# Side-chain edits in a minibinder against a nucleotidyltransferase domain protein

The site on the nucleotidyltransferase domain-containing protein of Schaedlerella arabinosiphila posed a problem of mixed chemistry. Its acidic side chains, which are costly to remove from water without a polar partner, lay among exposed leucine, methionine and tyrosine residues. A binder had to accommodate both kinds of surface at once.

Target sequence: MDLPEPILAGLQAMGKEFDLNRIILFGSRARCTNGERSDMDLALYVKDTKQYYNILDYTEEMETLLMFDIVDLNGSAVSSDLLDEIRRDGVILYEKV

Starting binder sequence: SKEIIEERLKIVFFLYSKSVRRAIFNILEELIGEIEGKKAMKSYNRLMNKIGLILLEELEKAQ

The two are predicted to dock like this:
Amino acid sequence: MDLPEPILAGLQAMGKEFDLNRIILFGSRARCTNGERSDMDLALYVKDTKQYYNILDYTEEMETLLMFDIVDLNGSAVSSDLLDEIRRDGVILYEKV
Amino acid sequence: SKEIIEERLKIVFFLYSKSVRRAIFNILEELIGEIEGKKAMKSYNRLMNKIGLILLEELEKAQ
């Protein structure tokens, strides 16, 4: 996993702020096949649509030009292929104690 | 009305979808380069998030 330390710290703070169960990194950064500017693919469990938008807003206020793609694992649009990718490659960045 | 607010939320969800954002960024990157394109995308994302949150609050009041 190749992730700048300030970004990791910001995501862990996000997990605490929103009381998330966990934040899972997947995609090229989890596989270490990413370019320097590749997207941040994150999977997490969101309680409702309002929390989803607040999380998106939080990521846009982080001091980075990296783009975040947030997948809500409670959402109805999560394909089986995506779930398989997350199970295969996923790296837990934050988990509530 | 509740139905109008819900319809507008569907539009915002579509405009914030990964496919739409990737298409917009590809155009921006070609026209103004990667760095300025990403800055413009952050502005787009912030605008969509703000509109979504406003609509969600209005929906709550309509219920």

All structures and outcomes here came from a computational model, so they are plausible predictions that no experiment has checked.

The binder had 63 residues in three helices. Helix 1 rested against target T49, Y53 and L56, while helix 2 presented basic side chains to target D39, D41 and D69. Helix 3 ran from the target loops bearing R37 and L65, past target E60 and E61, to target T49 and K50. Each variant was made from the current lead and compared with it, beginning with the starting design.

1. Binder edit R46L, in helix 3, left computed binding about the same. The arginine had formed a salt bridge with target E61 and a hydrogen bond to the backbone of target E60, whereas leucine kept only nonpolar contact with that E60. The polar links apparently gave little net benefit, perhaps because water competed for them. The edit was not kept.

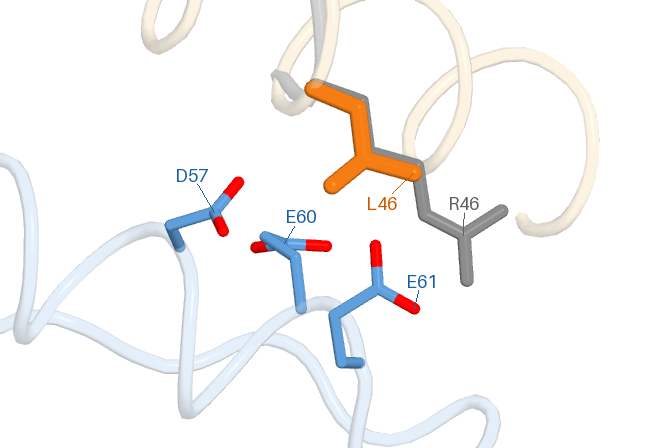
Binder edit R46L near target D57, E60 and E61, with the old side chain in gray, the new one in orange and target residues in blue. These views use one predicted model apiece and draw its polar contacts as dashes; the text goes by what most predictions agree on, which may be fewer bonds.

2. The predicted effect of E60I, near the end of binder helix 3, was neutral. The glutamate had only grazed target K50, and isoleucine found no lasting partner. Elsewhere, binder F13 gained contact with target Y52 while binder L56 lost contact with target Y53. These changes may have offset each other, and the starting design remained the current lead.

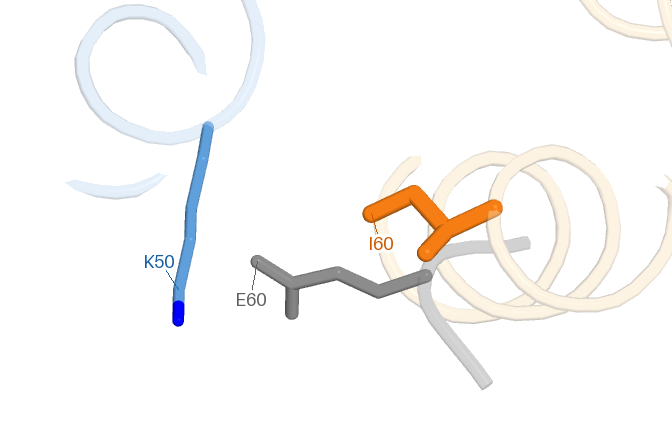
Binder edit E60I beside target K50.

3. With L56A in binder helix 3, computed binding went up sharply. Leucine had pressed against target T49, K50 and Y53, while alanine retained T49 and K50. New contacts appeared across the binder: L9 met target T49, R21 met target M67, and N49 formed a hydrogen bond to the backbone of target L56. The bulky leucine had probably propped the surfaces apart, and a methyl group let them settle together. This variant became the current lead.

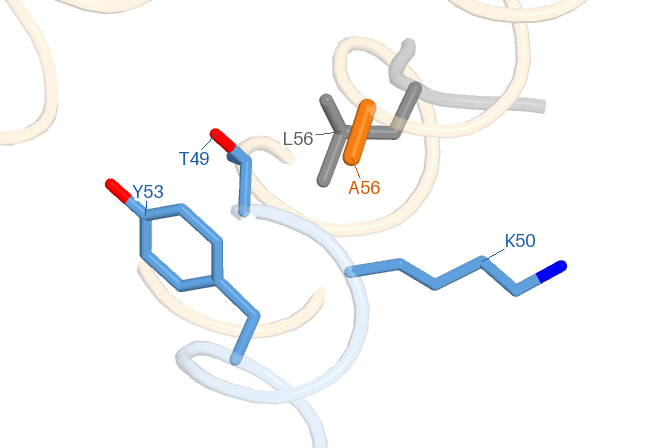
Binder edit L56A with target T49, K50 and Y53.

4. L9I, in binder helix 1, had a negative predicted effect. Isoleucine did not maintain the leucine's contact with target T49, and binder N49 lost its hydrogen bond to the backbone of target L56. Although these side chains are isomers, isoleucine branches nearer the main chain, which likely put its bulk out of reach of the threonine. Leucine was retained.

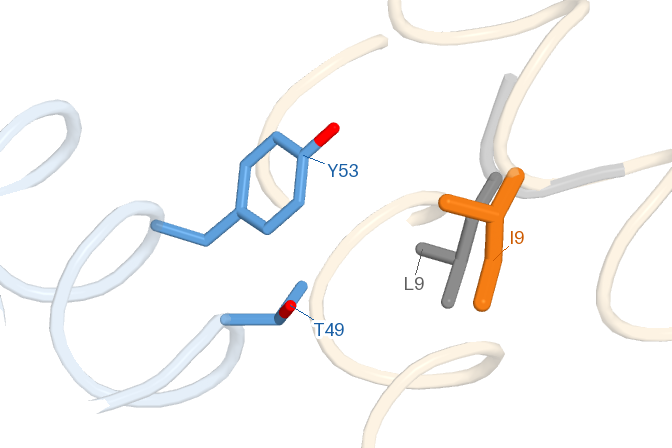
Binder edit L9I with target T49 and Y53.

5. Computed binding went down with Y16F, also in binder helix 1. Either ring lay against target L56, so the contacts did not explain the decline. The tyrosine hydroxyl may have suited a partly polar environment, although no specific partner for it was evident. The current lead kept tyrosine.

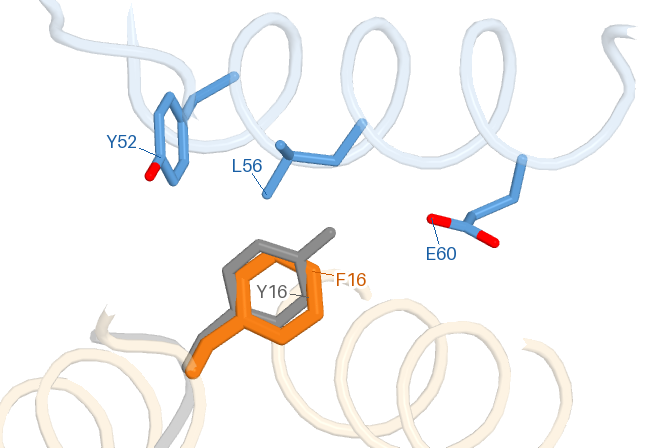
Binder edit Y16F among target Y52, L56 and E60.

6. E34I and K42Q were made together in binder helix 3, and the predicted effect was strongly negative. Binder I34 still touched target R37 and also reached target L65, but the salt bridge to R37 was gone. Binder Q42 preserved a hydrogen bond to the backbone of target E60, yet lost the salt bridge to that residue and the bond to the backbone of target T64. The binder shifted, separating its L9 from target T49 and breaking polar links from its R21 and R46 to target D69 and E60, respectively. Loss of charge pairing was a plausible cause, but the cost could not be divided between the edits. Neither was kept.

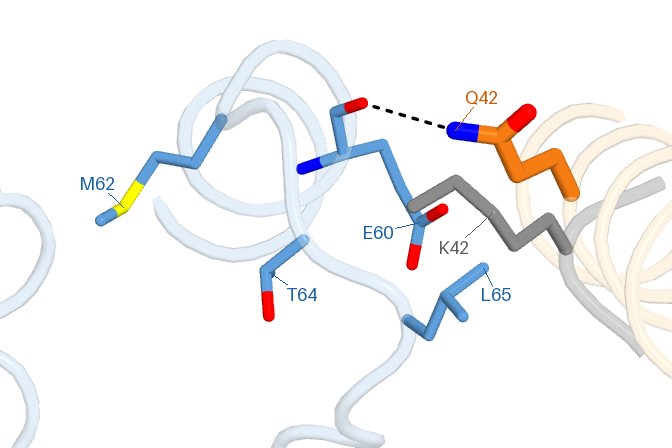
Binder edit K42Q with target E60, M62, T64 and L65.

7. Binder edit A56Q sent computed binding far down. Alanine had fitted against target T49 and K50, but with glutamine the binder could not be placed reliably, leaving no new contacts to interpret. Considered alongside the earlier leucine, the result suggested that this position had too little room for a long side chain, whether polar or nonpolar. Alanine stayed.

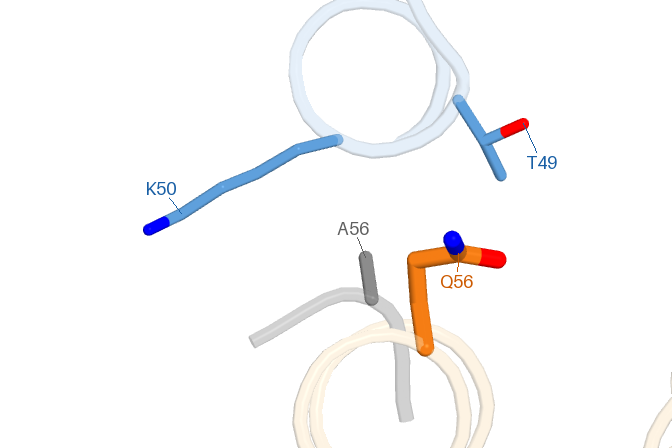
Binder edit A56Q with target T49 and K50.

8. The variant combining L9V in binder helix 1 with K18N in helix 2 had a large negative predicted effect. Valine fell short of target T49. Asparagine stayed against target D69 but lacked the lysine's salt bridges to target D41 and D69. Among other rearrangements, binder Y16 replaced V12 against target Y53, and binder N49 met target D57 while losing its hydrogen bond to target L56. Shorter reach and lost charge could each have contributed, and the pair was set aside.

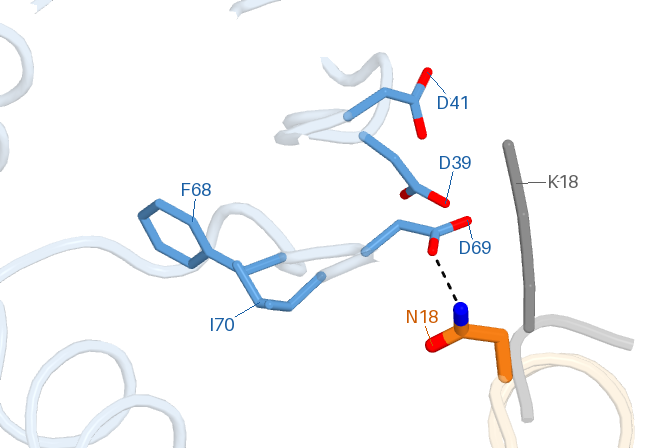
Binder edit K18N near target D39, D41, F68 and D69.

9. When G52F was introduced into binder helix 3, computed binding dropped steeply. Glycine had scarcely reached target Y53, whereas the new ring lay against both target T49 and Y53. Binder F13 and Y16 also gained contact with Y53, but binder L9 and V12 lost their respective contacts with T49 and Y53, and binder K18 lost its salt bridge to target D41. The ring probably acted as a wedge, adding local contact at the expense of the wider fit. Glycine was retained.

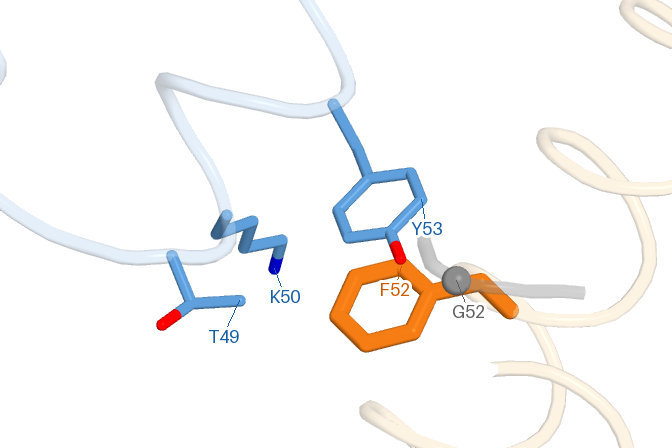
Binder edit G52F with target T49, K50 and Y53.

10. For binder edits Y16F and L53F together, the predicted effect was negative. Binder F16 stayed against target L56. In helix 3, binder L53 had only brushed target K50, Y53 and N54, and phenylalanine made firmer contact with K50 and N54. Meanwhile, binder L9 left target T49 and binder N49 lost its hydrogen bond to target L56. Because Y16F had been unfavorable alone, L53F was not necessarily harmful, but it did not rescue the variant. The current lead was unchanged.

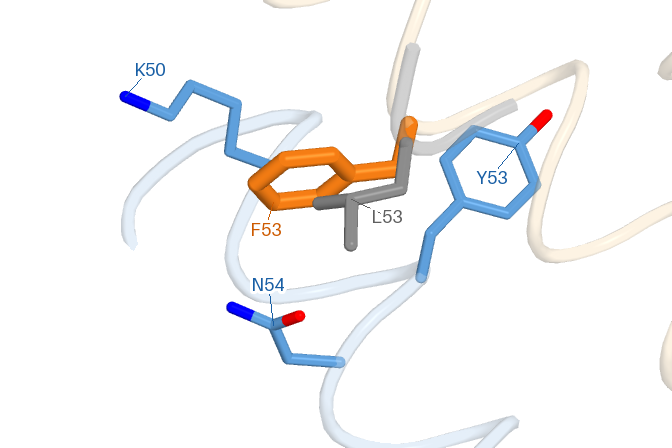
Binder edit L53F with target K50, Y53 and N54.

11. K42V, in binder helix 3, lowered computed binding greatly. The lysine had paired with the carboxylate of target E60 and donated hydrogen bonds to the backbone of target E60 and T64. Valine, short and nonpolar, hardly reached E60. Polar links from binder R21 to target D69 and from binder N49 to target L56 also disappeared, although binder K18 gained contact with target D39. This single edit suggested that position 42 needed a long, positive hydrogen-bond donor, consistent with variant 6. Lysine stayed.

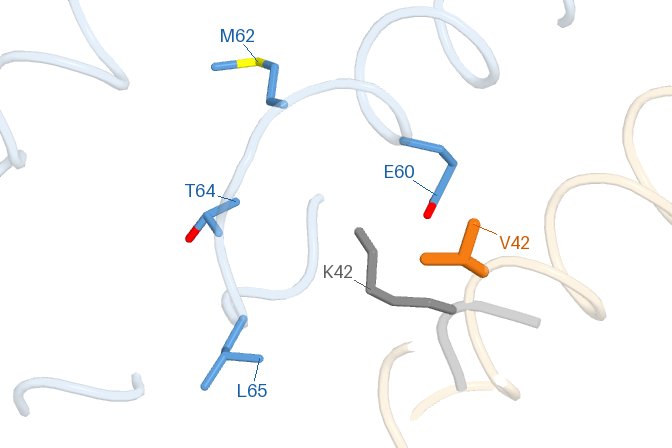
Binder edit K42V with target E60, M62, T64 and L65.

12. Pairing R21M in binder helix 2 with L53R in helix 3 gave a strongly negative predicted effect. Binder R21 had lain along target M67, bonded to the backbone of target F68 and paired with target D69, while binder L53 had made only glancing contacts. No dependable arrangement of the new complex emerged. Methionine could not supply the arginine's polar interactions, and the arginine at 53 may have been crowded or repelled by target K50, but neither explanation was tested separately. Both edits were dropped.

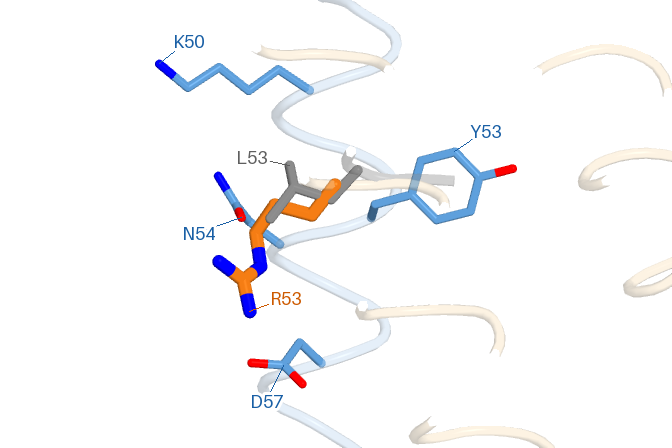
Binder edit L53R with target K50, Y53, N54 and D57.

13. Computed binding held roughly steady with binder edit R46K. Lysine preserved the contact with target E60 and the salt bridge to target E61, giving up only the hydrogen bond to the target backbone. As with leucine in variant 1, that bond appeared dispensable. Arginine remained in the current lead.

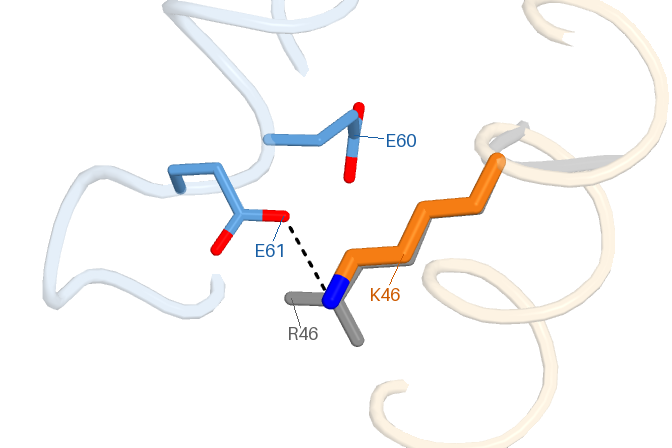
Binder edit R46K beside target E60 and E61.

14. When binder edits R46K and A56L were combined, computed binding went down by a wide margin. The lysine behaved as in the preceding variant. Leucine again reached target Y53, but binder L9 and R21 came away from target T49 and M67, respectively, and binder E60 lost a salt bridge to target K50. Since R46K alone had been neutral, the restored bulk at position 56 was the likely cause. The variant was not carried forward.

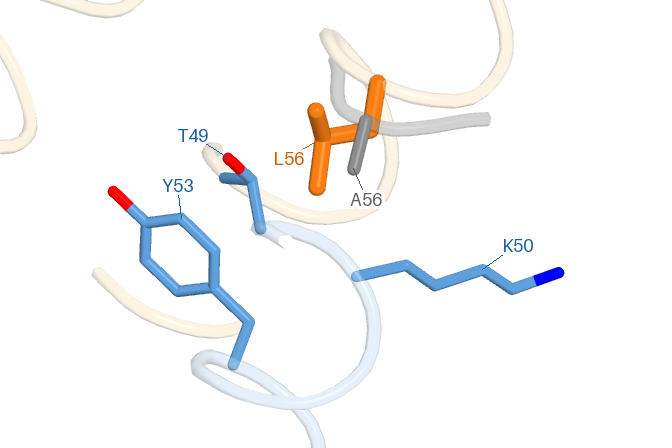
Binder edit A56L with target T49, K50 and Y53.

15. L47I, in binder helix 3, made no appreciable difference to computed binding. Neither side chain engaged the target consistently, which probably explained the tolerance. The neighboring binder R46 lost its nonpolar contact with target E60 at no evident cost. The edit was not adopted.

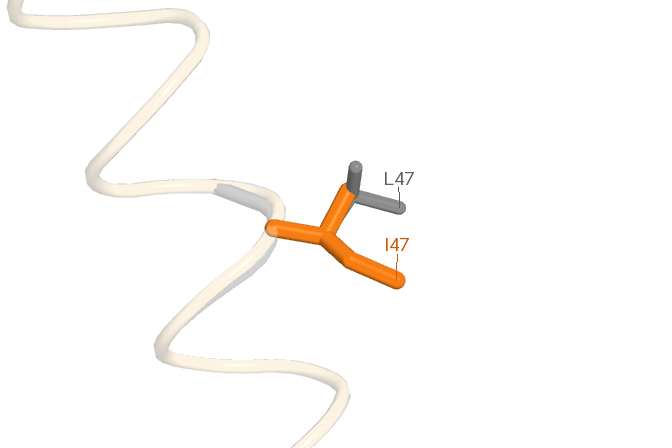
Binder edit L47I, with no target residue near enough to be drawn.

16. The predicted effect of R22K in binder helix 2 together with K38R in helix 3 was positive. Binder K22 maintained the salt bridge to target D39. At binder position 38, lysine had rested on target L65 with its charge close to the like charge of target R37. Arginine kept the L65 contact and added hydrogen bonds to the backbone of both target residues. Its broad guanidinium group may have suited these loops better, although neither edit was made alone. Both passed into the current lead.

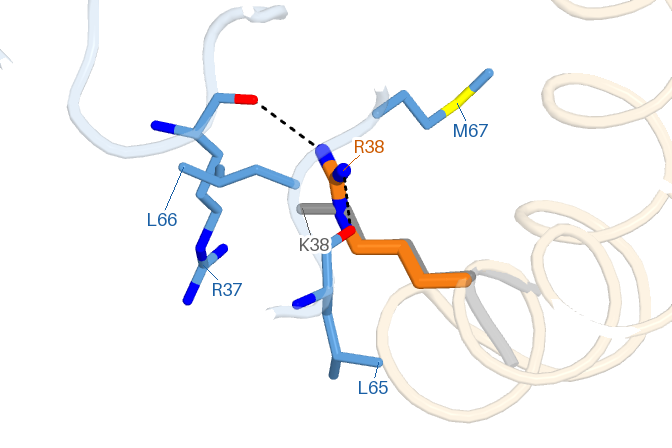
Binder edit K38R with target R37, L65, L66 and M67.

17. With F25L in binder helix 2, computed binding went up. Phenylalanine had made no persistent contact with the target, and leucine only skimmed target M67, while binder R21 lost its salt bridge to target D69. The contacts therefore did not account for the gain, though the smaller side chain may have eased the seating of helix 2. The edit was kept.

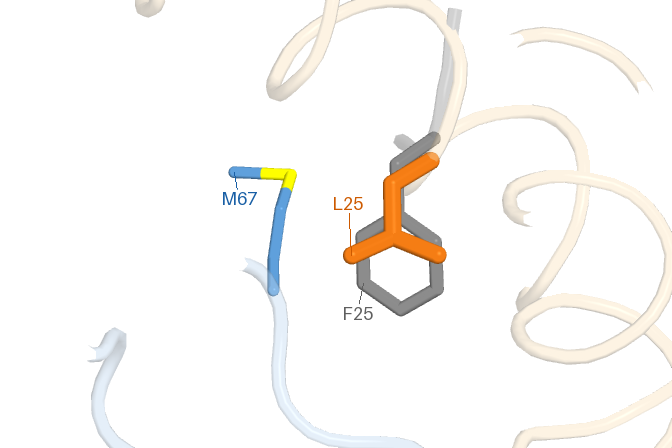
Binder edit F25L beside target M67.

Variant 17 was the best design overall. It carried L56A, R22K, K38R and F25L, its interface was modelled with confidence, and its computed binding was far above that of the starting design.

Final binder sequence: SKEIIEERLKIVFFLYSKSVRKAILNILEELIGEIEGRKAMKSYNRLMNKIGLILAEELEKAQ

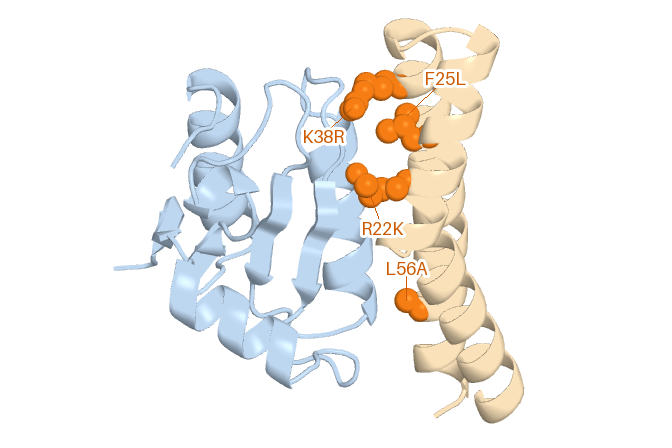
The whole final complex, with the target in pale blue, the binder in pale orange and the side chains that differ from the start as orange spheres.

Taken together, the predictions favored a close approach to the target helix bearing T49, K50 and Y53. This called for small binder residues there, alanine at 56 and glycine at 52. From binder helix 1, leucine at 9 was preferred against target T49 and tyrosine at 16 against target L56, while the untested V12 covered target Y53.

Opposite the acidic residues and exposed backbone, the predictions favored long, basic side chains. The clearest case was binder K42, facing target E60 and T64. Binder K18 near target D41 and D69, R21 along target M67 and F68, K22 at target D39, and R38 at target L65 fitted the same pattern, though their evidence came only from paired edits. The same limit applied to the acidic binder E34 opposite target R37. Leucine was preferred to phenylalanine at binder position 25, and binder positions 46, 47 and 60 tolerated the replacements tried. The changes to avoid, according to the predictions, were added bulk at binder positions 52 and 56, branching near the backbone at 9, removal of the hydroxyl at 16, and loss of the long, charged side chain at 42.